Biochemist: The target is the ORFA polypeptide from Clostridium, possibly a single domain of it: MKQDALITGVKKYNFKNNDGENVKGAKISYLIDESDTDGENITGYLPRQASIKDMSLISGLVELPGVYEINFKTVSGANNKEELKIIGIDFQKSCDFKNVFVG

The starting nanobody, numbered sequentially, is: QVQLVETGGGLVQAGGSLRLSCAASGRSLSNYDIAWFRQAPGTEREFVALIVPFGSTKYADSVKGRFVISRDNDKNMAYLQMNSLKSEDTAIYYCGADGFGFSPDLTSPEEYDYWGQGTQVTVSS

The two are predicted to dock like this:
């Protein structure tokens, strides 16, 4: 499954395990053009997050915030529910984020 | 939103074992860093152990070799196996989940957005 997303940030792990090895991995924060409004307690577009083990997937995230195409694979999740795993991230276009705040 | 509930605490003799469980609801834990912290009266929450989504772990020096953190994403659970318990392990144990915090150093309680209510562990000599 492919999804256009505004990726807003990436946080790489910065710690060593007890064997002194650097822990590989990162988390990304992103938005999609799909409202999270549920008619009760949520209005608007809430940030989503995902964990990425393969650091090659995030090496191109130099333009943040930016518009990317995220490739997902469906995997088994908790309580027999399906979950999505990121298998690819492709740059689409720059986001003029700084001009959002210019009056 | 993630809701966490700790269970498995209790009274145990020194040298004994307990297994704490952290059950999550609301969202899957599969993308969350999970940690156990503990707090004795009059102290700040102290890091005990963490596990990232891909299984890498880190332990506080005081528990290394005695405690084992694990996760079962299919059951939406995390666990802390506590062996060779000592009186200084007496504390309330909290399970925390880190969504997307401000720092990649996961040993501080400020990095965790979601917490359970805690479960008391009392080790008698």
């Amino acid at each position: 499954m492919k999804q256009d997303a505004l990726i807003t940030g990436v946080k790489k792990y910065n710690f060593k395990n007890n064997d002194g090895e650097n822990v590989k991995g990162a988390k990304i924060s992103y938005l999609i053009d799909e409202s999270d409004t549920d008619g009760e307690n949520i209005t608007g577009y809430l940030p989503r997050q995902a964990s990425i083990k393969d650091m090659s997937l995030i090496s191109g995230l130099v333009e943040l915030p930016g518009v990317y195409e995220i490739n997902f694979k469906t995997v088994s999740g908790a309580n027999n529910k399906e979950e999505l795993k990121i298998i690819g991230i492709d740059f689409q276009k720059s986001c003029d984020f700084k001009n959002v705040f210019v009056g | 939103q993630v809701q966490l509930v700790e269970t498995g605490g209790g009274l145990v003799q020194a040298g004994g074992s307990l297994r704490l469980s952290c059950a999550a609801s609301g969202r899957s834990l599969s993308n969350y860093d999970i940690a156990w912290f503990r707090q004795a009266p009059g102290t700040e929450r102290e890091f005990v152990a963490l596990i990232v989504p891909f299984g890498s772990t880190k332990y506080a020096d005081s528990v290394k070799g005695r405690f084992v953190i694990s996760r079962d994403n299919d059951k939406n659970m995390a666990y802390l196996q506590m062996n060779s318990l000592k009186s200084e392990d007496t504390a309330i144990y909290y399970c925390g989940a880190d969504g997307f915090g401000f720092s990649p150093d996961l040993t501080s309680p400020e990095e965790y957005d979601y917490w359970g209510q805690g479960t008391q562990v009392t080790v008698s000599s």

Structural biologist: All structures and binding effects here are computed estimates that experiments would have to confirm.

Biochemist: The binder's Tyr32, in CDR1, grazes target Gln49. Is tyrosine 32 to arginine tolerated?

Structural biologist: Yes, with predicted affinity unchanged. Arginine also just brushes Gln49, so little seems at stake. The starting design remains the current lead.

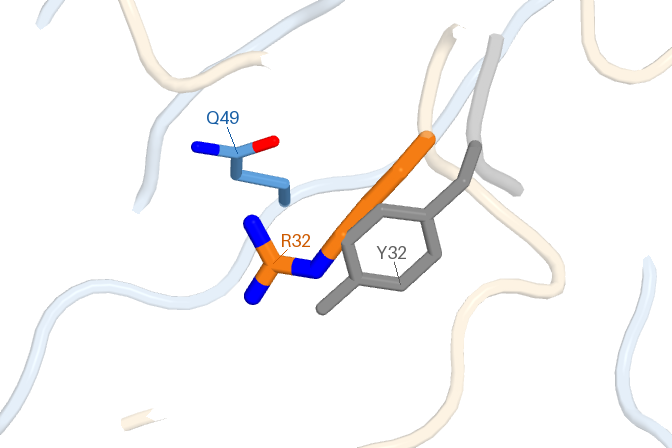
Tyrosine 32 to arginine beside Gln49, with the old side chain gray, the new one orange and target residues blue. Only one of the repeated predictions is pictured each time, with dashes for its possible hydrogen bonds; the discussion ignores those that don't recur across predictions.

Biochemist: In CDR3, Phe100 lies against target Val10, Lys11 and Lys27 through Ser29, and its backbone hydrogen-bonds to Gln49. What is expected of phenylalanine 100 to leucine?

Structural biologist: Probably unchanged binding, so it isn't kept. Leucine settles against target Ser29, Pro47 and Gln49, suggesting the ring is dispensable.

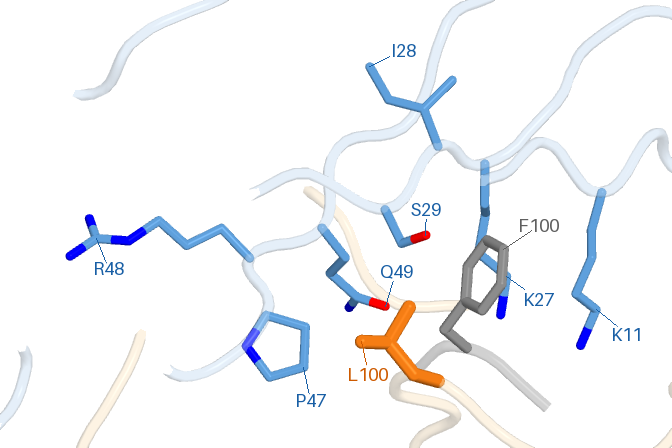
Phenylalanine 100 to leucine, with target Lys11, Lys27, Ser29, Pro47 and Gln49.

Biochemist: Phe54, in CDR2, rests on target Ser51, Ile52 and Lys53. How is binding affected by phenylalanine 54 to glutamate?

Structural biologist: Negatively, in the prediction, and no reliable pose emerges. A carboxylate presumably cannot replace the ring's nonpolar packing, even near a lysine.

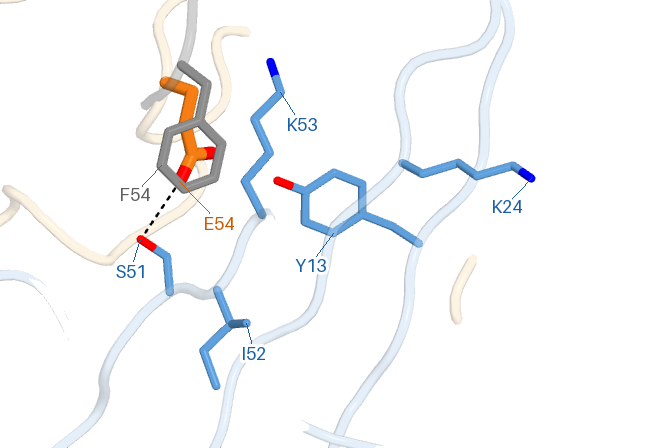
Phenylalanine 54 to glutamate, with target Ser51, Ile52 and Lys53.

Biochemist: Nearby, Ser56 touches target Val23. Is serine 56 to arginine tolerated?

Structural biologist: No, predicted affinity falls sharply, and the binder's placement becomes uncertain. A long, charged side chain may not fit there.

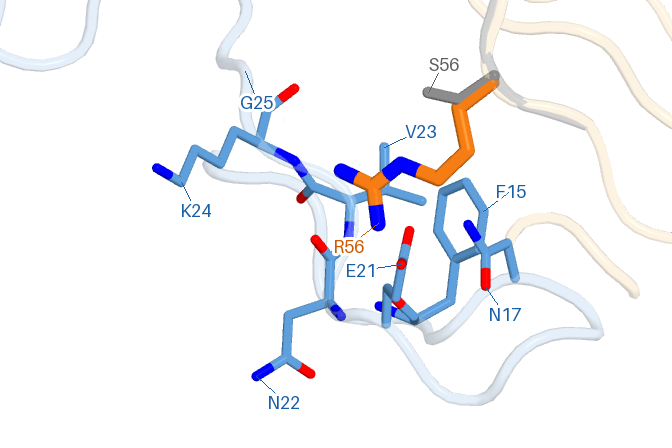
Serine 56 to arginine, laid onto the earlier pose near target Asn17, Val23 and Lys24.

Biochemist: Lys58, also in CDR2, leans on target Phe15. What should we expect from lysine 58 to glutamine?

Structural biologist: Probably unchanged binding. Glutamine keeps that contact, so the charge looks unnecessary, though binder Gly99 loses its hydrogen bond to target Lys27. Lysine stays.

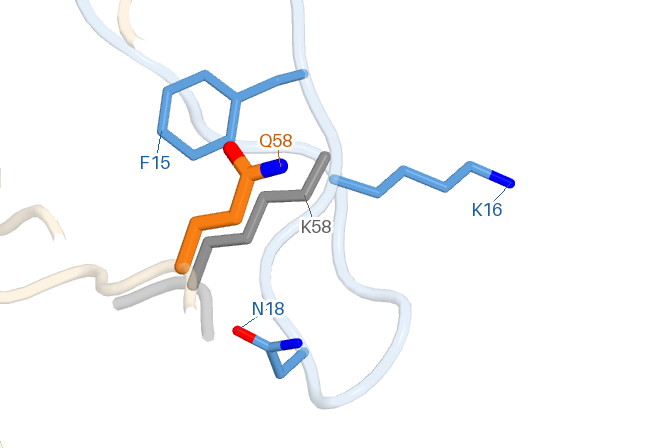
Lysine 58 to glutamine, with target Phe15, Lys16 and Asn18.

Biochemist: Back to Phe54, on target Ser51 through Lys53. How does phenylalanine 54 to aspartate affect binding?

Structural biologist: The modelled effect is negative, again without a trustworthy pose. Both acids fare worse, which suggests this patch prefers a nonpolar partner.

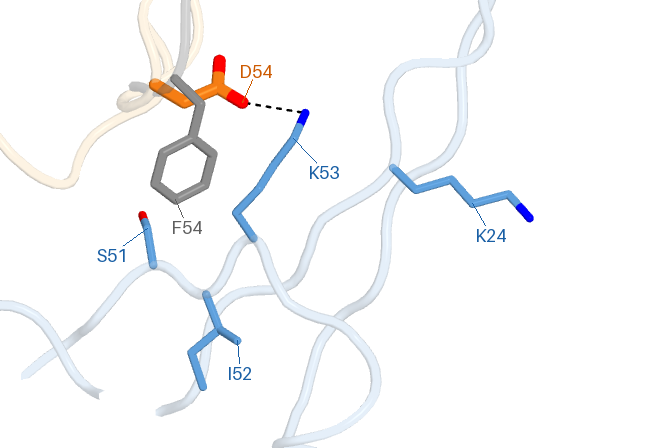
Phenylalanine 54 to aspartate, with target Ser51, Ile52 and Lys53.

Biochemist: The backbone of Ser103, in CDR3, hydrogen-bonds to target Lys11. Is serine 103 to isoleucine tolerated?

Structural biologist: Yes, computed affinity holds level. Isoleucine only skims Lys11, so that bond seems expendable. The current lead stands.

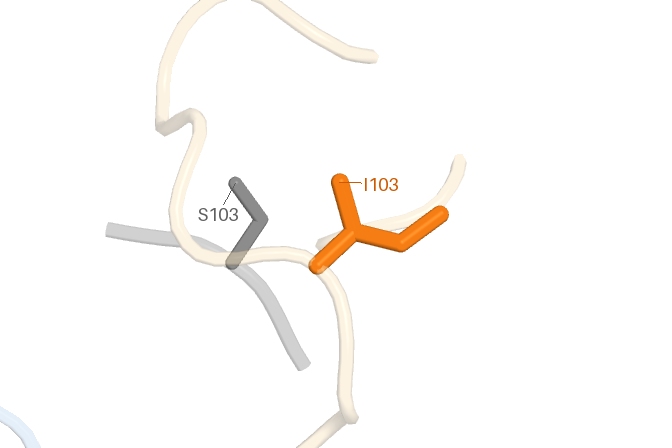
Serine 103 to isoleucine, with no target residue near enough to draw.

Biochemist: Its neighbor Phe102 has no consistent target contact. What is the expected outcome of phenylalanine 102 to arginine?

Structural biologist: Probably improved binding, and this becomes the current lead. Arginine hardly reaches target Lys11. Binder Asn31 gains a backbone hydrogen bond to target Gln49, while binder Ser28 loses its bond to target Glu83. These contacts don't clearly explain the gain.

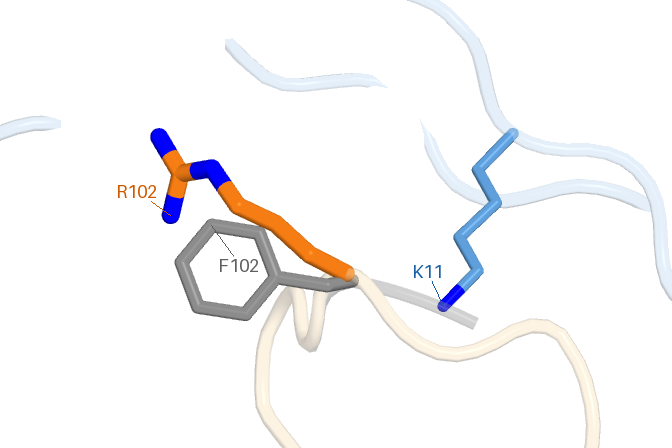
Phenylalanine 102 to arginine beside target Lys11.

Biochemist: Tyr32 now rests against target Gln49. How is binding affected by tyrosine 32 to aspartate?

Structural biologist: It isn't, really, in the model, so tyrosine stays. Aspartate hydrogen-bonds to Gln49, apparently an even trade for the ring's packing.

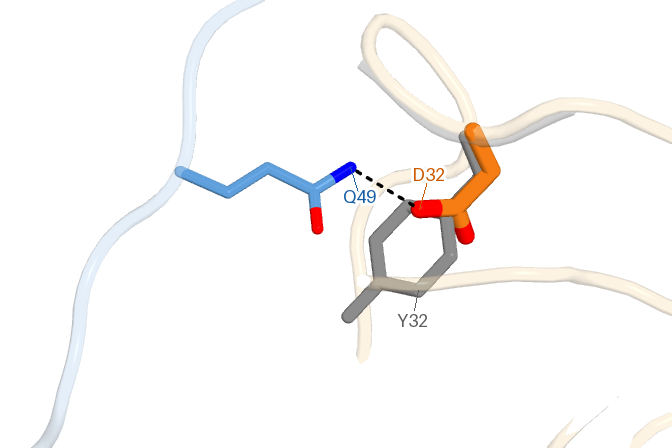
Tyrosine 32 to aspartate beside target Gln49.

Biochemist: Besides Tyr32 on target Gln49, there is Lys58, touching target Phe15 and hydrogen-bonding to the Lys16 backbone. Is tyrosine 32 to aspartate tolerated together with lysine 58 to leucine?

Structural biologist: Yes, and predicted affinity even improves, so both enter the current lead. Asp32 just reaches target Lys27, Leu58 nestles against target Phe15 and Asn17, and binder Ser28 and Ser30 hydrogen-bond to target Glu83. Since aspartate alone was neutral, leucine likely makes the difference in this pairing, suiting the aromatic ring better than lysine does.

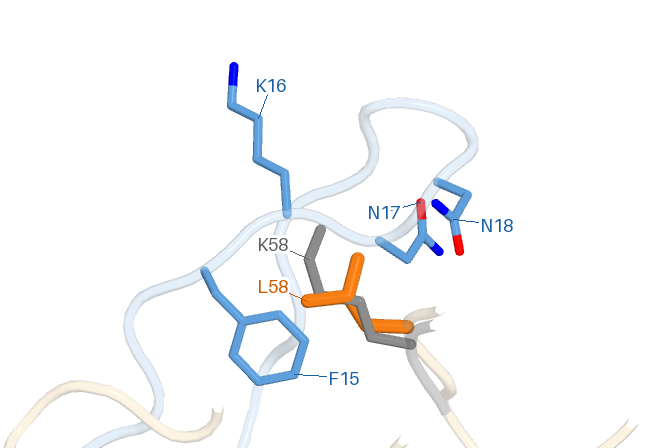
Lysine 58 to leucine, with target Phe15, Lys16, Asn17 and Asn18.

Biochemist: Asp33, in CDR1, contacts and hydrogen-bonds to target Tyr13, and forms a salt bridge with target Lys27. What is expected of aspartate 33 to isoleucine?

Structural biologist: Probably much improved binding, making this the current lead. Isoleucine keeps only the packing on Tyr13. Binder Asn31 gains hydrogen bonds to target Gln49 and Ser51, though the bonds to Glu83 go and binder Arg27 nears the like-charged target Lys27. Burying a hydrophobic group against Tyr13 plausibly costs less than stripping water from a carboxylate.

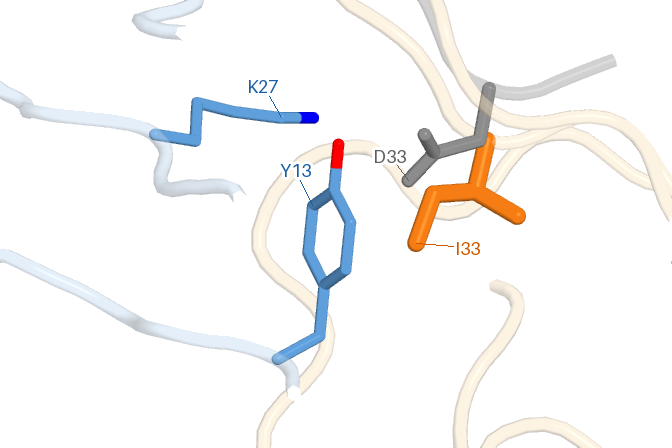
Aspartate 33 to isoleucine, with target Tyr13 and Lys27.

Biochemist: Tyr59, in CDR2, touches target Asn18 and hydrogen-bonds to it through the backbone. How does tyrosine 59 to isoleucine affect binding?

Structural biologist: Hardly at all, by prediction, so it isn't kept. Both contacts survive, though framework Lys64 loses its bond to Asn18. The backbone seems to matter more than the side chain.

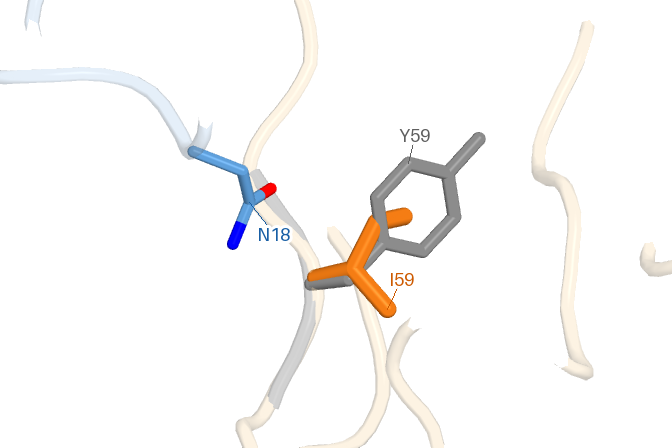
Tyrosine 59 to isoleucine beside target Asn18.

Biochemist: Asp32 now forms a salt bridge with target Lys27, and Glu111, in CDR3, has one with target Lys11. Is aspartate 32 to tyrosine tolerated along with glutamate 111 to aspartate?

Structural biologist: No, predicted affinity drops. Asp111 keeps its bridge, while Tyr32 trades Lys27 for packing and a hydrogen bond with target Gln49. That lost bridge is a suspect, but this step cannot separate the replacements.

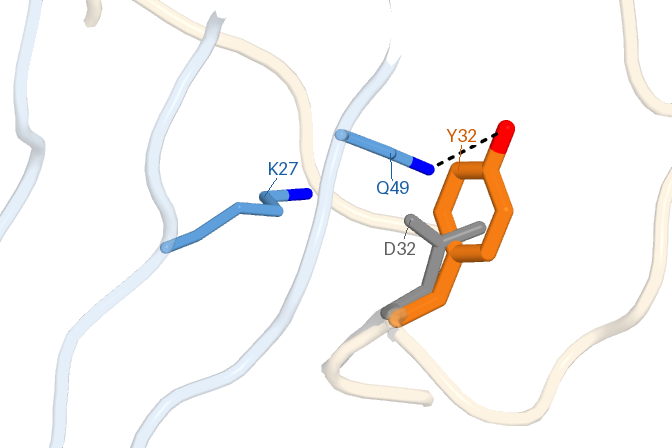
Aspartate 32 to tyrosine, with target Lys27 and Gln49.

Biochemist: What is expected of aspartate 32 to tyrosine alone, starting from that same Lys27 bridge?

Structural biologist: Probably diminished binding. Tyrosine lies against target Gln49, and binder Asn31 also loses its hydrogen bond to Lys27. The acid, once optional, may matter now that Asp33 no longer pairs with that lysine.

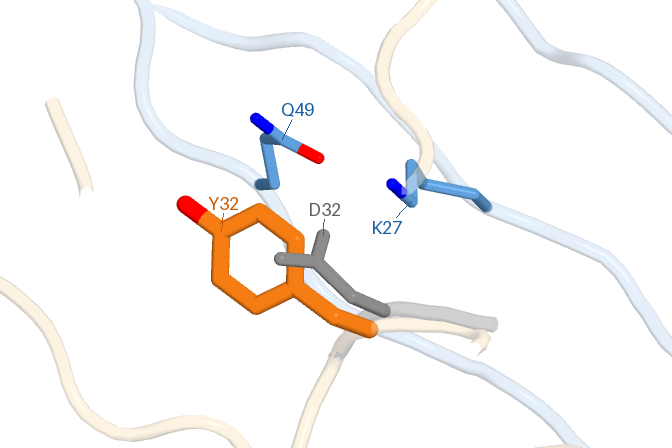
Aspartate 32 to tyrosine alone, with target Lys27 and Gln49.

Biochemist: And how is binding affected by aspartate 32 to serine, at the same bridge?

Structural biologist: Negatively, the model says. Serine makes only glancing contact with Lys27. With small and large neutral residues both worse, charge seems to be what counts, and Asp32 stays.

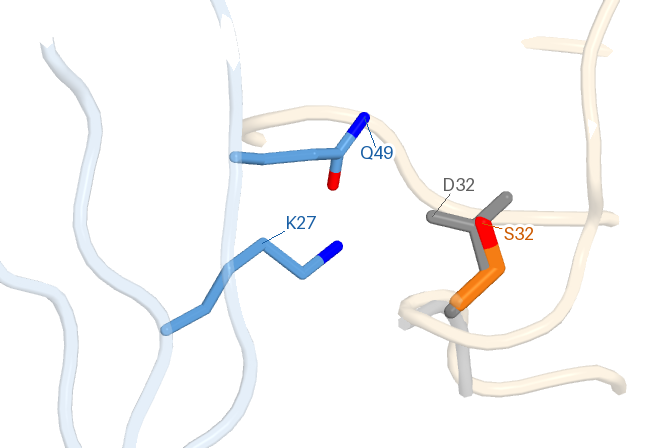
Aspartate 32 to serine, with target Lys27 and Gln49.

Biochemist: Leu58 touches target Phe15 and Asn17, and Tyr59 holds target Asn18. Are leucine 58 to phenylalanine and tyrosine 59 to tryptophan tolerated together?

Structural biologist: Yes, with expected affinity unchanged. Phe58 extends to Asn18 and Trp59 keeps tyrosine's contacts, but binder Leu50 leaves Phe15 and binder Lys64 leaves Asn18. Gains and losses may cancel, and neither replacement is kept.

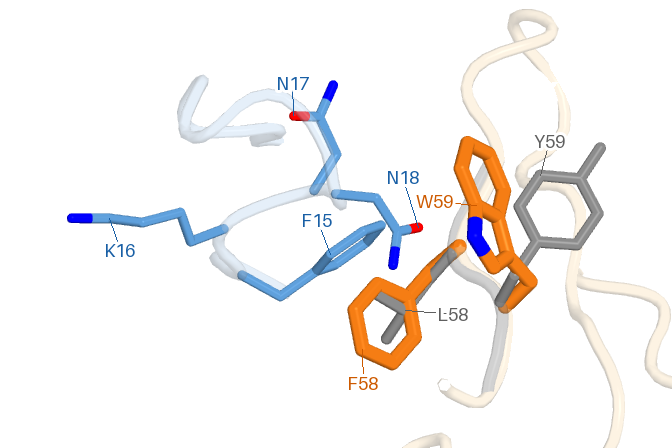
Leucine 58 to phenylalanine and tyrosine 59 to tryptophan, with target Phe15 through Asn18.

Biochemist: Phe100 now sits on target Pro47 and Gln49. What is expected of phenylalanine 100 to asparagine?

Structural biologist: Probably unchanged binding. Asparagine hydrogen-bonds to Gln49 instead, so this position seems to accept polar and nonpolar residues. Phenylalanine stays.

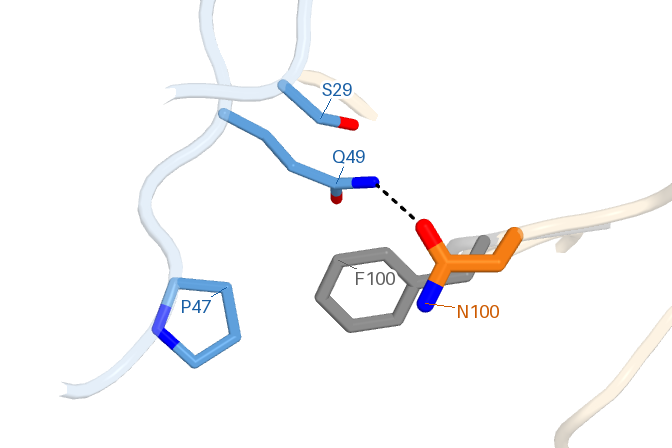
Phenylalanine 100 to asparagine, with target Ser29, Pro47 and Gln49.

Biochemist: Gly101, in CDR3, makes a backbone hydrogen bond to target Lys11. How does glycine 101 to aspartate affect binding?

Structural biologist: Very negatively, as computed. That bond persists, but binder Gly99 loses its backbone bonds to target Lys27 and Gln49, and binder Ser103 its bond to Lys11. The loop may need a shape that glycine's flexibility allows.

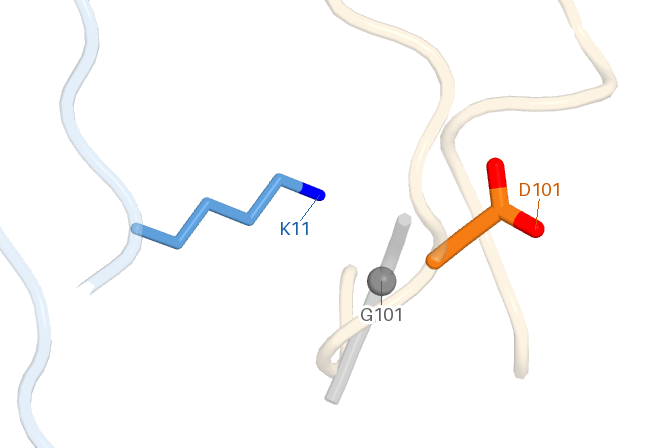
Glycine 101 to aspartate beside target Lys11.

Biochemist: Asn31, in CDR1, touches target Ala50 and Ser51. Its side chain hydrogen-bonds to the backbone of target Gln49 and Ser51, and its own backbone to target Lys27 and Ser51. Is asparagine 31 to leucine tolerated?

Structural biologist: No, modelled affinity declines. Leucine keeps the binder's backbone bonds and lies against Gln49 and Ala50, but it has no amide to pair with the target's backbone, which likely explains the loss.

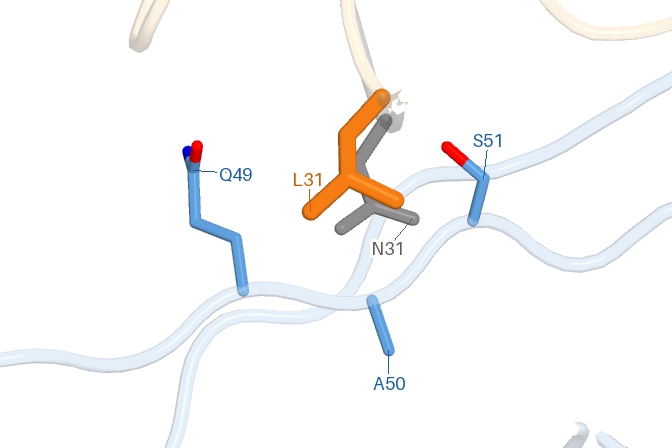
Asparagine 31 to leucine, with target Gln49, Ala50 and Ser51.

Biochemist: Which design comes out best?

Structural biologist: The one carrying tyrosine 32 to aspartate, aspartate 33 to isoleucine, lysine 58 to leucine and phenylalanine 102 to arginine. It is predicted to bind far better than the start, with a confidently modelled interface.

Its sequence is: QVQLVETGGGLVQAGGSLRLSCAASGRSLSNDIIAWFRQAPGTEREFVALIVPFGSTLYADSVKGRFVISRDNDKNMAYLQMNSLKSEDTAIYYCGADGFGRSPDLTSPEEYDYWGQGTQVTVSS

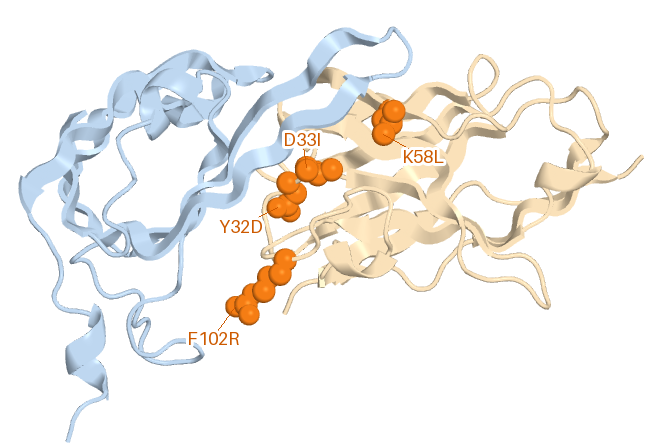
The final complex, target pale blue and binder pale orange, with side chains that differ from the start as orange spheres.

Biochemist: So what does this target want from a binder?

Structural biologist: The predictions favor hydrophobic cover for the target's Tyr13 and Phe15, supplied by binder Ile33 and Leu58 alongside Leu50, Val52 and Leu106. With isoleucine at binder position 33, they favor aspartate at 32 to meet target Lys27. Along the target's Gln49 to Lys53 stretch, they favor Asn31 for hydrogen bonding and Phe54 for packing. In CDR3, they favor the flexible Gly101 and, for unclear reasons, Arg102.

Binder positions 59, 100 and 103 look permissive. The predictions argue against acids at 33, 54 and 101, arginine at 56, and giving up either the amide at 31 or, once Ile33 is in place, the charge at 32.